Interviewer: The target is cytochrome c-552 from Pseudomonadota, with this sequence: MNNRKHFRHVVASALVLLTTTPNIWAAEVSGADLFTNTCAACHGDAGVGIPGLAPPLQNAELWQRLGSKGNEYIAGVMTAGLSGTITVDGIKYQAMVMPPQSMVESEELVKIAEYVLTTLNGSDALPDVVLIDKLKATPLSHKELRAIREQK

The starting minibinder is: SLEEEARKIRNAIRQLERNYREMRAEYRRVKRAGDSAANREEAAALERFLEIVKELLKVLRRRLKALS

Predicted structure:
Amino acid sequence: MNNRKHFRHVVASALVLLTTTPNIWAAEVSGADLFTNTCAACHGDAGVGIPGLAPPLQNAELWQRLGSKGNEYIAGVMTAGLSGTITVDGIKYQAMVMPPQSMVESEELVKIAEYVLTTLNGSDALPDVVLIDKLKATPLSHKELRAIREQK
Amino acid sequence: SLEEEARKIRNAIRQLERNYREMRAEYRRVKRAGDSAANREEAAALERFLEIVKELLKVLRRRLKALS
């Protein structure tokens, strides 16, 4: 005579099965697509650069030299921007302007950084969301960023 | 395809318009901050950036219209 107890278990199991899962087909946006949609208008497809506007981001010498500091550098530039004179492959780029991209979601900036560092340059010094959020809240100065870039 | 090319051009215009607006605001701030050698140098860099982006936007808008 356990019909009411069996119905309660069946109803409870049916209620768990009726919990809605999101019906949204969430396609994960790749770092390459994020780069194309966020950065490539200035830096070119695959970060090849646009003369007179933005230097190449394919720059293995830079990322190898920075080593473990590469994560702080890319996160700092993306969050604070960069200005002034920098050197790329022995060429001075005077009066450079890189606008900050701090309006981009931190998780998206991580994927962009992974694309630039790993896919374009073979570096494993990746920033995480915690570092990017820290640098959004307390941006590095452009002087500090240029000093990091010029380390040996 | 023409549709893919138009989408890429609209994306580029969106990126450039955003960066243009932000750097125009920065240019105005630097001009208000006073007449130091550092501020003149920064304003000149921003002015060059704004001019390059403005010209690129003109080119991209013409190309987008030609695809429509």

Designer: Every structure and binding outcome here is a prediction from a modelled interface, not a measurement.

Interviewer: What happens with N19K, R48M and F49Y in the binder?

Designer: Computed binding goes down sharply, and the candidate has no reliable placement on the target. Originally, binder Asn19 rests on target Pro99 and hydrogen-bonds to Gln101, while binder Phe49 lies against target Leu53, Val97 and Pro99. Adding a charge or hydroxyl beside that nonpolar patch may be costly.

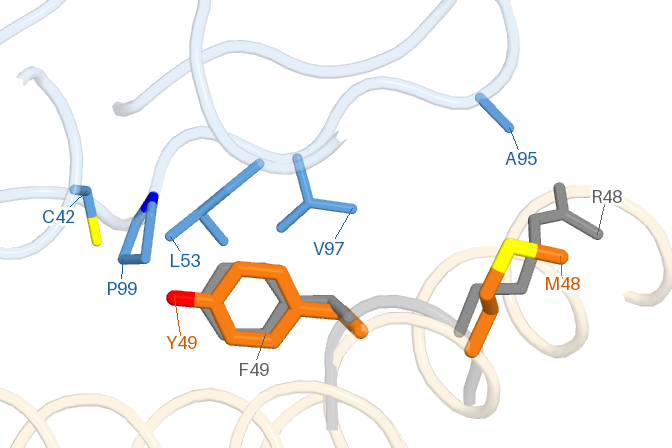
F49Y and R48M overlaid on the earlier pose, with old side chains gray, new ones orange, and target residues including Leu53, Ala95 and Val97 blue. Here and below, any dashes link polar atoms that lie close in one sampled model; a bond that most other predictions lack is treated as absent in the text.

Interviewer: What about M23Y alone?

Designer: It is a far poorer predicted binder. Binder Met23 sits against target Val97 and Pro99, whereas tyrosine leaves no convincing pose. A rigid aromatic ring probably cannot fit where flexible methionine does.

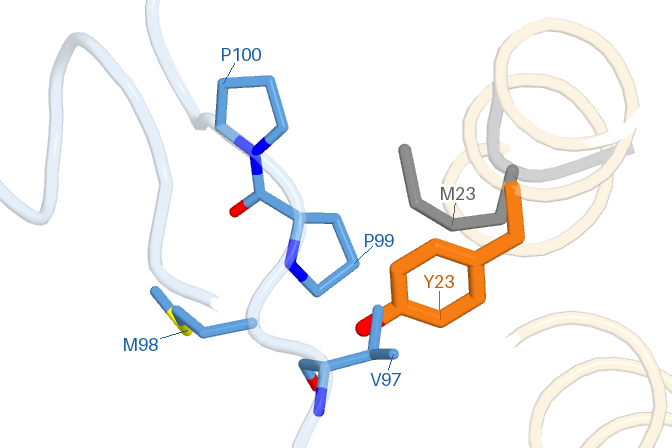
M23Y overlaid on the earlier pose, near target Val97, Met98 and Pro99.

Interviewer: And E42R, on the second helix?

Designer: By the model, this candidate is much less likely to bind, and its placement is uncertain. Binder Glu42 only grazes target Ser83, so the contacts don't explain the cost of reversing its charge.

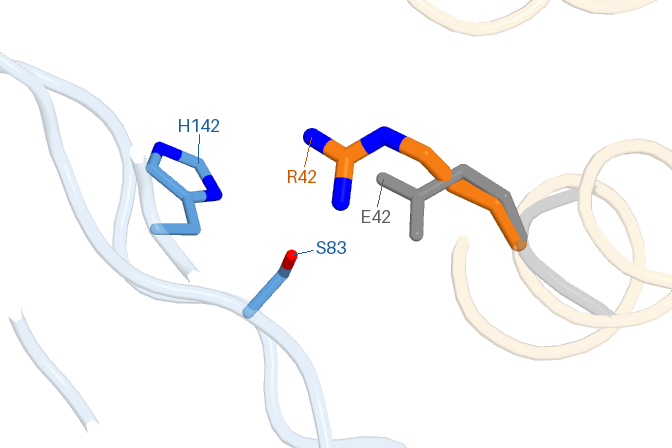
E42R overlaid on the earlier pose, with target Ser83 and His142.

Interviewer: How do A12I, L16M, E22Y and M23T fare together?

Designer: Computed binding falls steeply. Binder Ile12 settles on target Ala41, Met16 extends to target Cys42 and Leu53, and Tyr22 trades target Met103 for Val97, Pro99 and Pro100. But binder Thr23 and Phe49 no longer reach target Pro99, and binder Asn19 loses its bond to target Gln101. Those losses may outweigh the added packing.

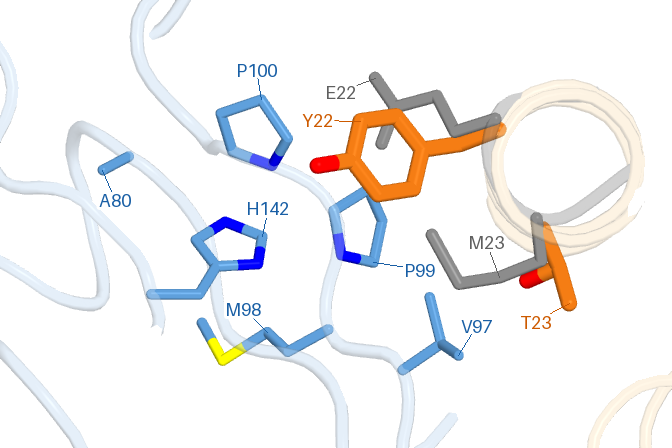
E22Y and M23T near target Val97, Pro99 and Pro100, with the old binder overlaid on the new pose.

Interviewer: What comes of Q15K, L16M, M23Y and I52V?

Designer: A much poorer predicted binder, with no dependable pose. Binder Gln15 normally hydrogen-bonds to the target backbone at Thr36, Asn37, Cys39 and Ala41. Its amide can both donate and accept hydrogen bonds, while lysine only donates. Still, M23Y is damaging enough by itself.

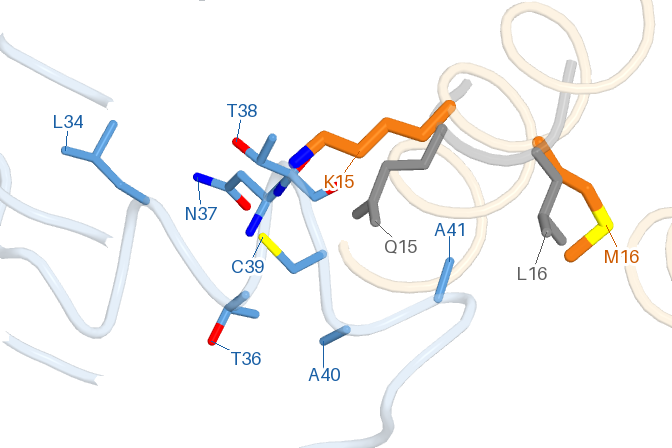
Q15K and L16M overlaid on the earlier pose, beside target Thr36 through Ala41.

Interviewer: And A12W, Q15L, N19L and R48A?

Designer: Computed binding drops a long way. Binder Trp12 bonds to the target's Thr36 backbone and covers Ala40, Ala41 and Asp45, and binder Lys8 gains a salt bridge to target Asp45. However, the leucines cannot make the hydrogen bonds of binder Gln15 and Asn19, and binder Arg18 and Met23 let go of target Gln101 and Val97, respectively. The new contacts apparently cannot compensate.

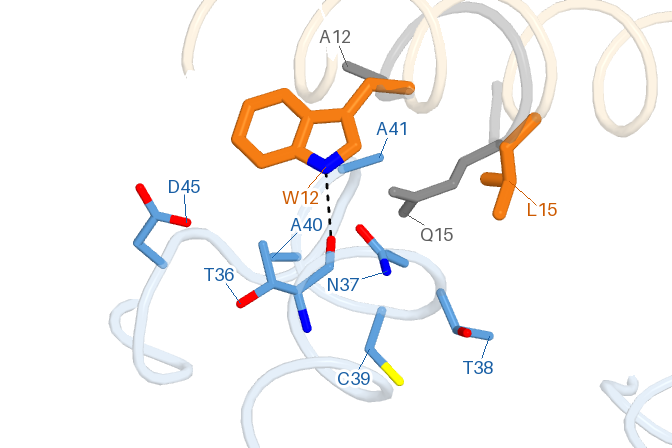
Q15L and A12W with target Thr36, Thr38, Ala41 and Asp45.

Interviewer: What does E22I do?

Designer: It gives a better predicted binder and becomes the template, the design that further replacements build on. Binder Glu22, on the first helix, lies against target Met103; isoleucine instead meets target Pro99 and Pro100. Proline rings offer a nonpolar surface, which likely suits a compact hydrocarbon side chain better than a carboxylate.

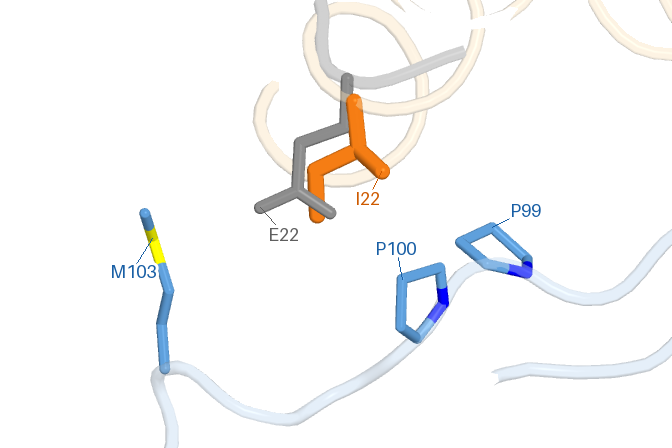
E22I with target Pro99, Pro100 and Met103.

Interviewer: On that template, what about N11Y, A12L and F49M?

Designer: The model makes this candidate far less likely to bind. Binder Leu12 gains packing on target Ala41, but Tyr11 lacks asparagine's hydrogen bond to target Asn37. Binder Met49 keeps target Leu53 while giving up Val97 and Pro99, and binder Met23 also loses target Val97. The broad phenylalanine ring may be needed to span that patch.

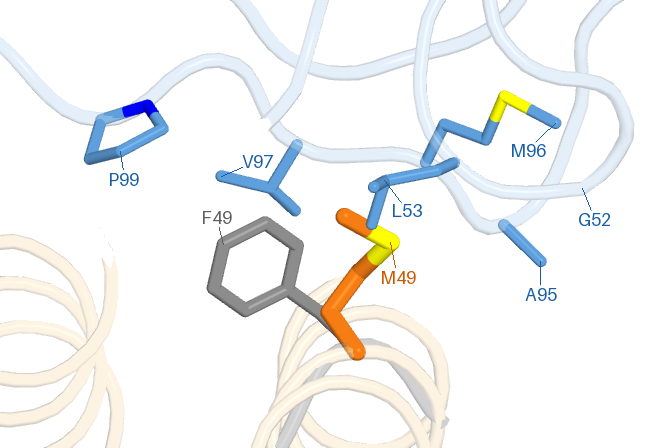
F49M with target Leu53, Val97 and Pro99.

Interviewer: How about A6I, A12L, A45G and I52T?

Designer: Computed binding goes up, and all four replacements enter the template. Binder Leu12 presses on target Ala41, which alanine only brushes. Binder Gly45 eases off target Ala95, Thr52 skims target Leu53, and Ile6 has no lasting contact. Meanwhile, binder Met23 gains target Met98 and binder Glu41 gains target Ala95. Glycine may let the second helix settle differently, but no single replacement can take the credit.

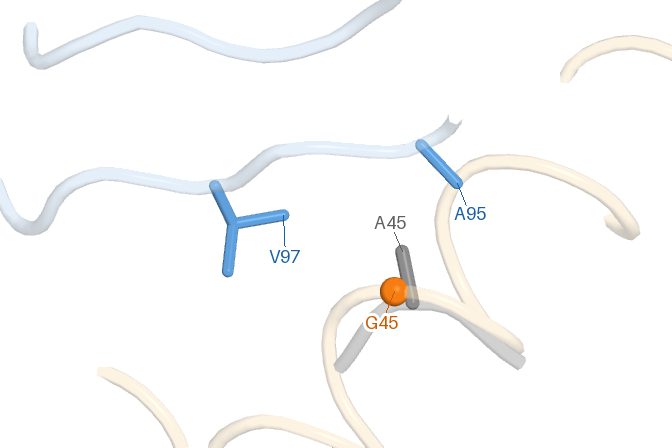
A45G with target Ala95 and Val97.

Interviewer: What follows from R48A, T52S and L56F?

Designer: The candidate is a far poorer predicted binder. In the template, binder Arg48 hydrogen-bonds to the target backbone at Gln94 and Ala95, which alanine's side chain cannot do. The pose moves, bringing binder Phe56 onto target Met103, while packing on target Ala95, Met98 and Pro100 is lost. Either the missing arginine or the new ring could drive that movement.

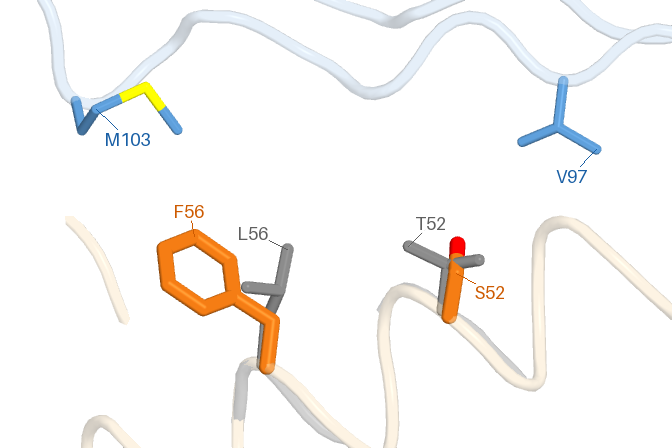
L56F and T52S near target Val97 and Met103, with the old binder overlaid on the new pose.

Interviewer: And Q15K, M23E, E41Q and T52D?

Designer: Computed binding plunges, and no credible pose emerges. The binder loses the Gln15 amide that grips the target backbone, and swaps Met23 for a charge where it meets target Val97, Met98 and Pro99. Both are plausible causes.

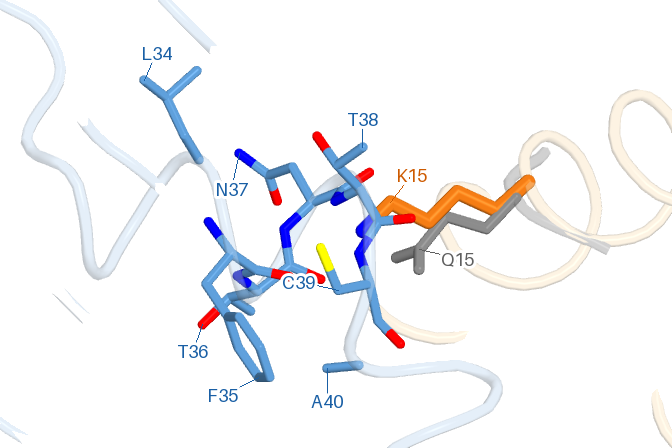
Q15K overlaid on the earlier pose, near target Thr36, Asn37 and Cys39.

Interviewer: What do N11S, E26R and S68T give?

Designer: This candidate is more likely to bind, by the model, and becomes the template. Binder Ser11 keeps the hydrogen bond to target Asn37 with a smaller side chain, Arg26 just grazes target His142, and the binder's terminal Thr68 makes no stable contact. Binder Lys8 also gains a salt bridge to target Asp45. That pairing may help, though which replacement encourages it is unclear.

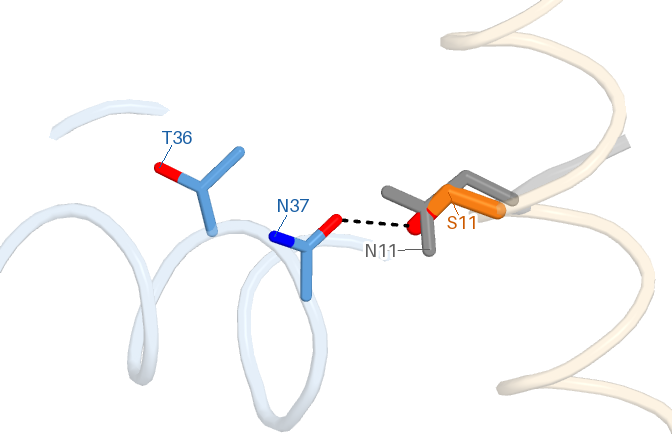
N11S with target Thr36 and Asn37.

Interviewer: How does the template respond to L12A, Q15K, I22A and G45A?

Designer: It becomes a much poorer predicted binder, without a trustworthy pose. The replacements trim binder Leu12, which covers target Ala41, and Ile22, now against target Pro100 and Met103. They also remove the binder's Gln15 amide and restore a methyl group near target Ala95, so the cause could be shared.

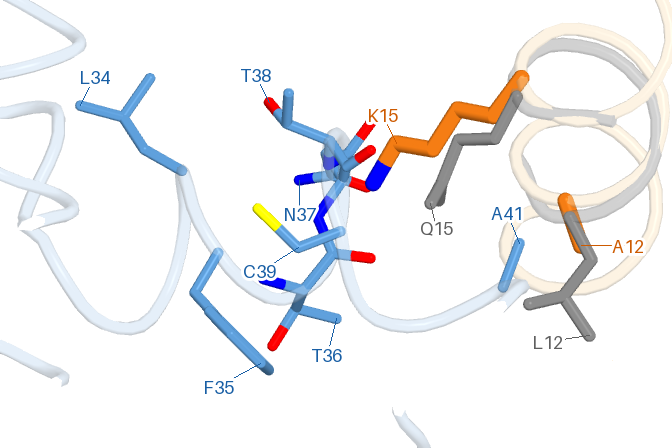
Q15K and L12A overlaid on the earlier pose, near target Thr36, Asn37 and Ala41.

Interviewer: What about just L46M?

Designer: Computed binding goes down heavily. Binder Leu46 rests on target Val97, and with methionine the binder cannot be placed reliably. Both residues are hydrophobic, which suggests that leucine's branched shape matters here.

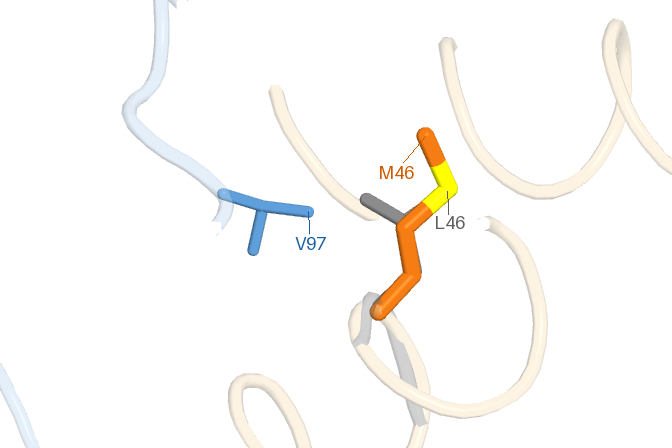
L46M overlaid on the earlier pose, beside target Val97.

Interviewer: And L12A, N19Y, M23Q and E41Y?

Designer: Binding is far less likely in the model, which finds no settled arrangement. In the template, binder Asn19 and Glu41 hydrogen-bond to target Gln101 and Thr85, respectively, and bulky tyrosines may not reproduce that geometry. The nonpolar packing of binder Leu12 and Met23 probably suffers too.

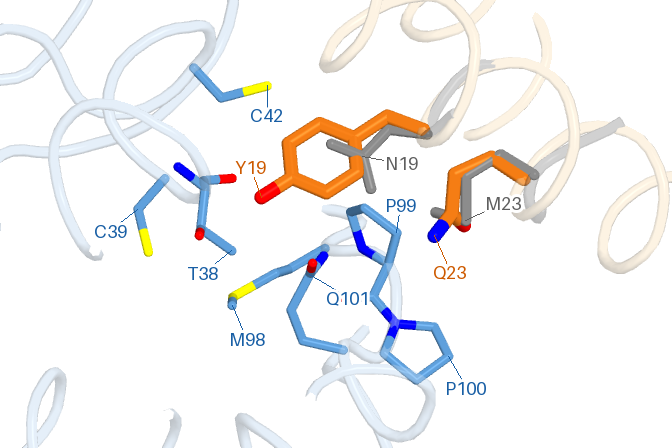
N19Y and M23Q overlaid on the earlier pose, near target Met98, Pro99 and Gln101.

Interviewer: What is the effect of K8R, S11N and G45A?

Designer: A large fall in computed binding, with the pose left uncertain. Arginine keeps the charge that binder Lys8 offers target Asp45, and binder Asn11 and Ala45 both make contacts in the starting design. The contacts give no clear explanation.

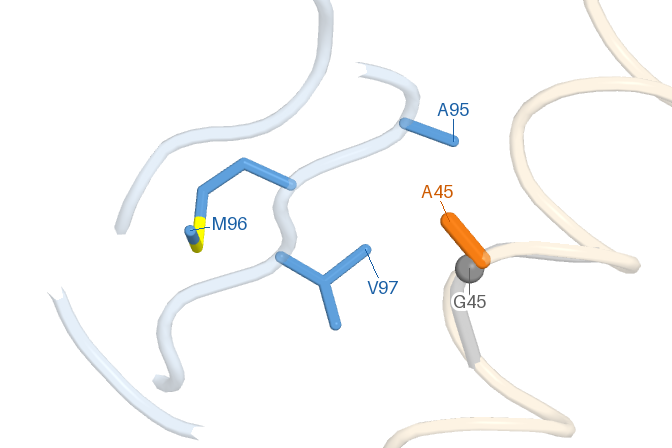
G45A overlaid on the earlier pose, with target Ala95, Met96 and Val97.

Interviewer: How about R18Y, M23L, E41L and R48I?

Designer: That is a much poorer predicted binder, lacking any reliable placement. Binder Arg18 bonds to target Gln101 and the Thr38 backbone, Glu41 to target Thr85, and Arg48 to the target backbone at Gln94 and Ala95. Leucine and isoleucine side chains cannot hydrogen-bond, and tyrosine lacks arginine's flexible reach, so the loss of polar anchors is a likely cause.

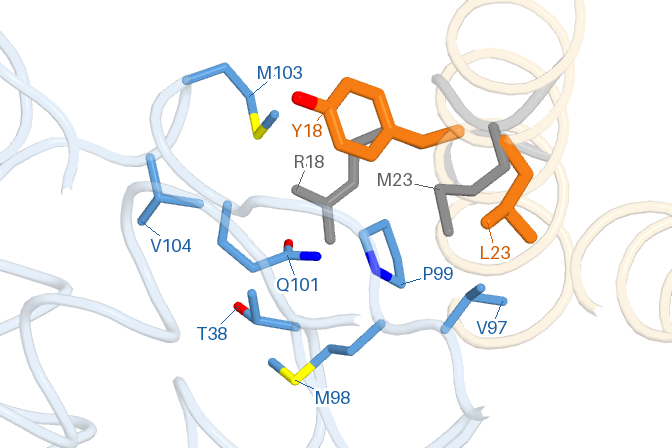
M23L and R18Y overlaid on the earlier pose, near target Thr38, Val97, Gln101 and Met103.

Interviewer: What happens with L12F, L16Q, R26L and R48K?

Designer: Computed binding declines greatly. Binder Phe12 adds contact with target Ala40, and Gln16 bonds to the target's Ala41 backbone. Yet binder Lys48 only brushes target Gln94, without arginine's backbone bonds, and packing on target Ser83, Ala95 and Met98 disappears. Gains at one end of the interface seem not to repay losses at the other.

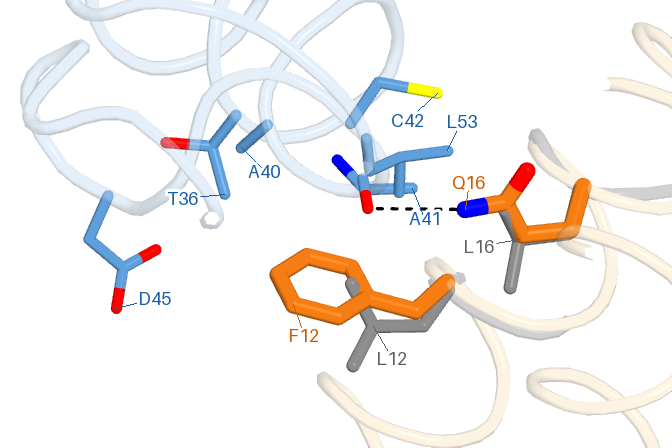
L12F and L16Q with target Ala40, Ala41 and Cys42.

Interviewer: And M23Q by itself?

Designer: By the model, it is much less likely to bind, and no convincing pose remains. Glutamine is about as long as methionine, so the trouble is probably its polar amide facing target Val97, Met98 and Pro99.

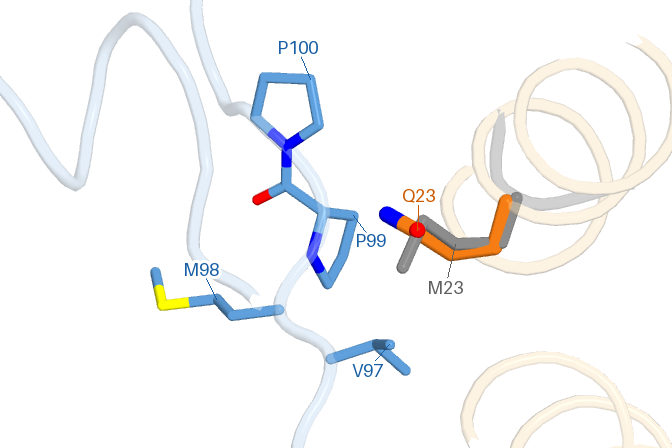
M23Q overlaid on the earlier pose, beside target Val97 through Pro100.

Interviewer: Which design comes out best overall?

Designer: The template carrying A6I, N11S, A12L, E22I, E26R, A45G, I52T and S68T. It is a far better predicted binder than the start, with a confidently modelled interface. Its sequence is: SLEEEIRKIRSLIRQLERNYRIMRARYRRVKRAGDSAANREEAAGLERFLETVKELLKVLRRRLKALT

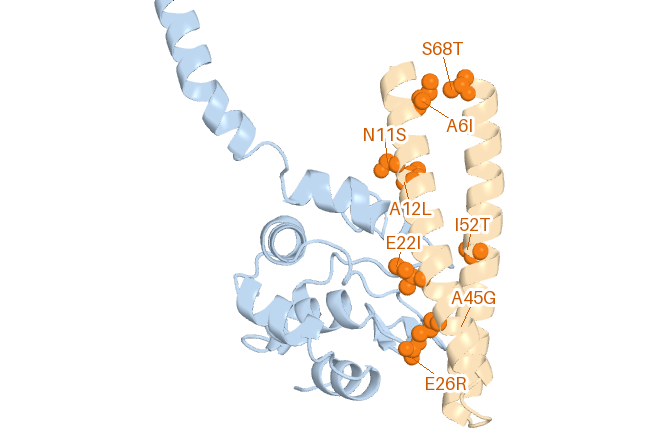
The whole final complex, with the target pale blue, the binder pale orange, and side chains that differ from the start as orange spheres.

Interviewer: What does this target want from a binder?

Designer: The predictions favor closely fitted nonpolar side chains over target Val97 to Pro100 and nearby Leu53 and Met103, supplied by binder Ile22, Met23, Leu46 and Phe49. Single replacements give the clearest evidence: isoleucine beats glutamate at 22, methionine beats tyrosine and glutamine at 23, and leucine beats methionine at 46. Binder Leu12 and Leu16 cover another spot, target Ala41.

Around that packing, they favor polar anchors. Binder Gln15 holds the target backbone between Thr36 and Ala41, Arg18 and Asn19 reach target Gln101, and Arg48 holds the target backbone at Gln94 and Ala95. Binder Lys8, Ser11 and Glu41 pair with target Asp45, Asn37 and Thr85, respectively. These positions change only in groups, so their individual worth is less certain, as is that of binder Gly45.

The predictions argue against putting polarity or an aromatic ring at binder position 23, swapping binder Glu42 for arginine, and trading hydrogen-bonding anchors for extra hydrophobic contact.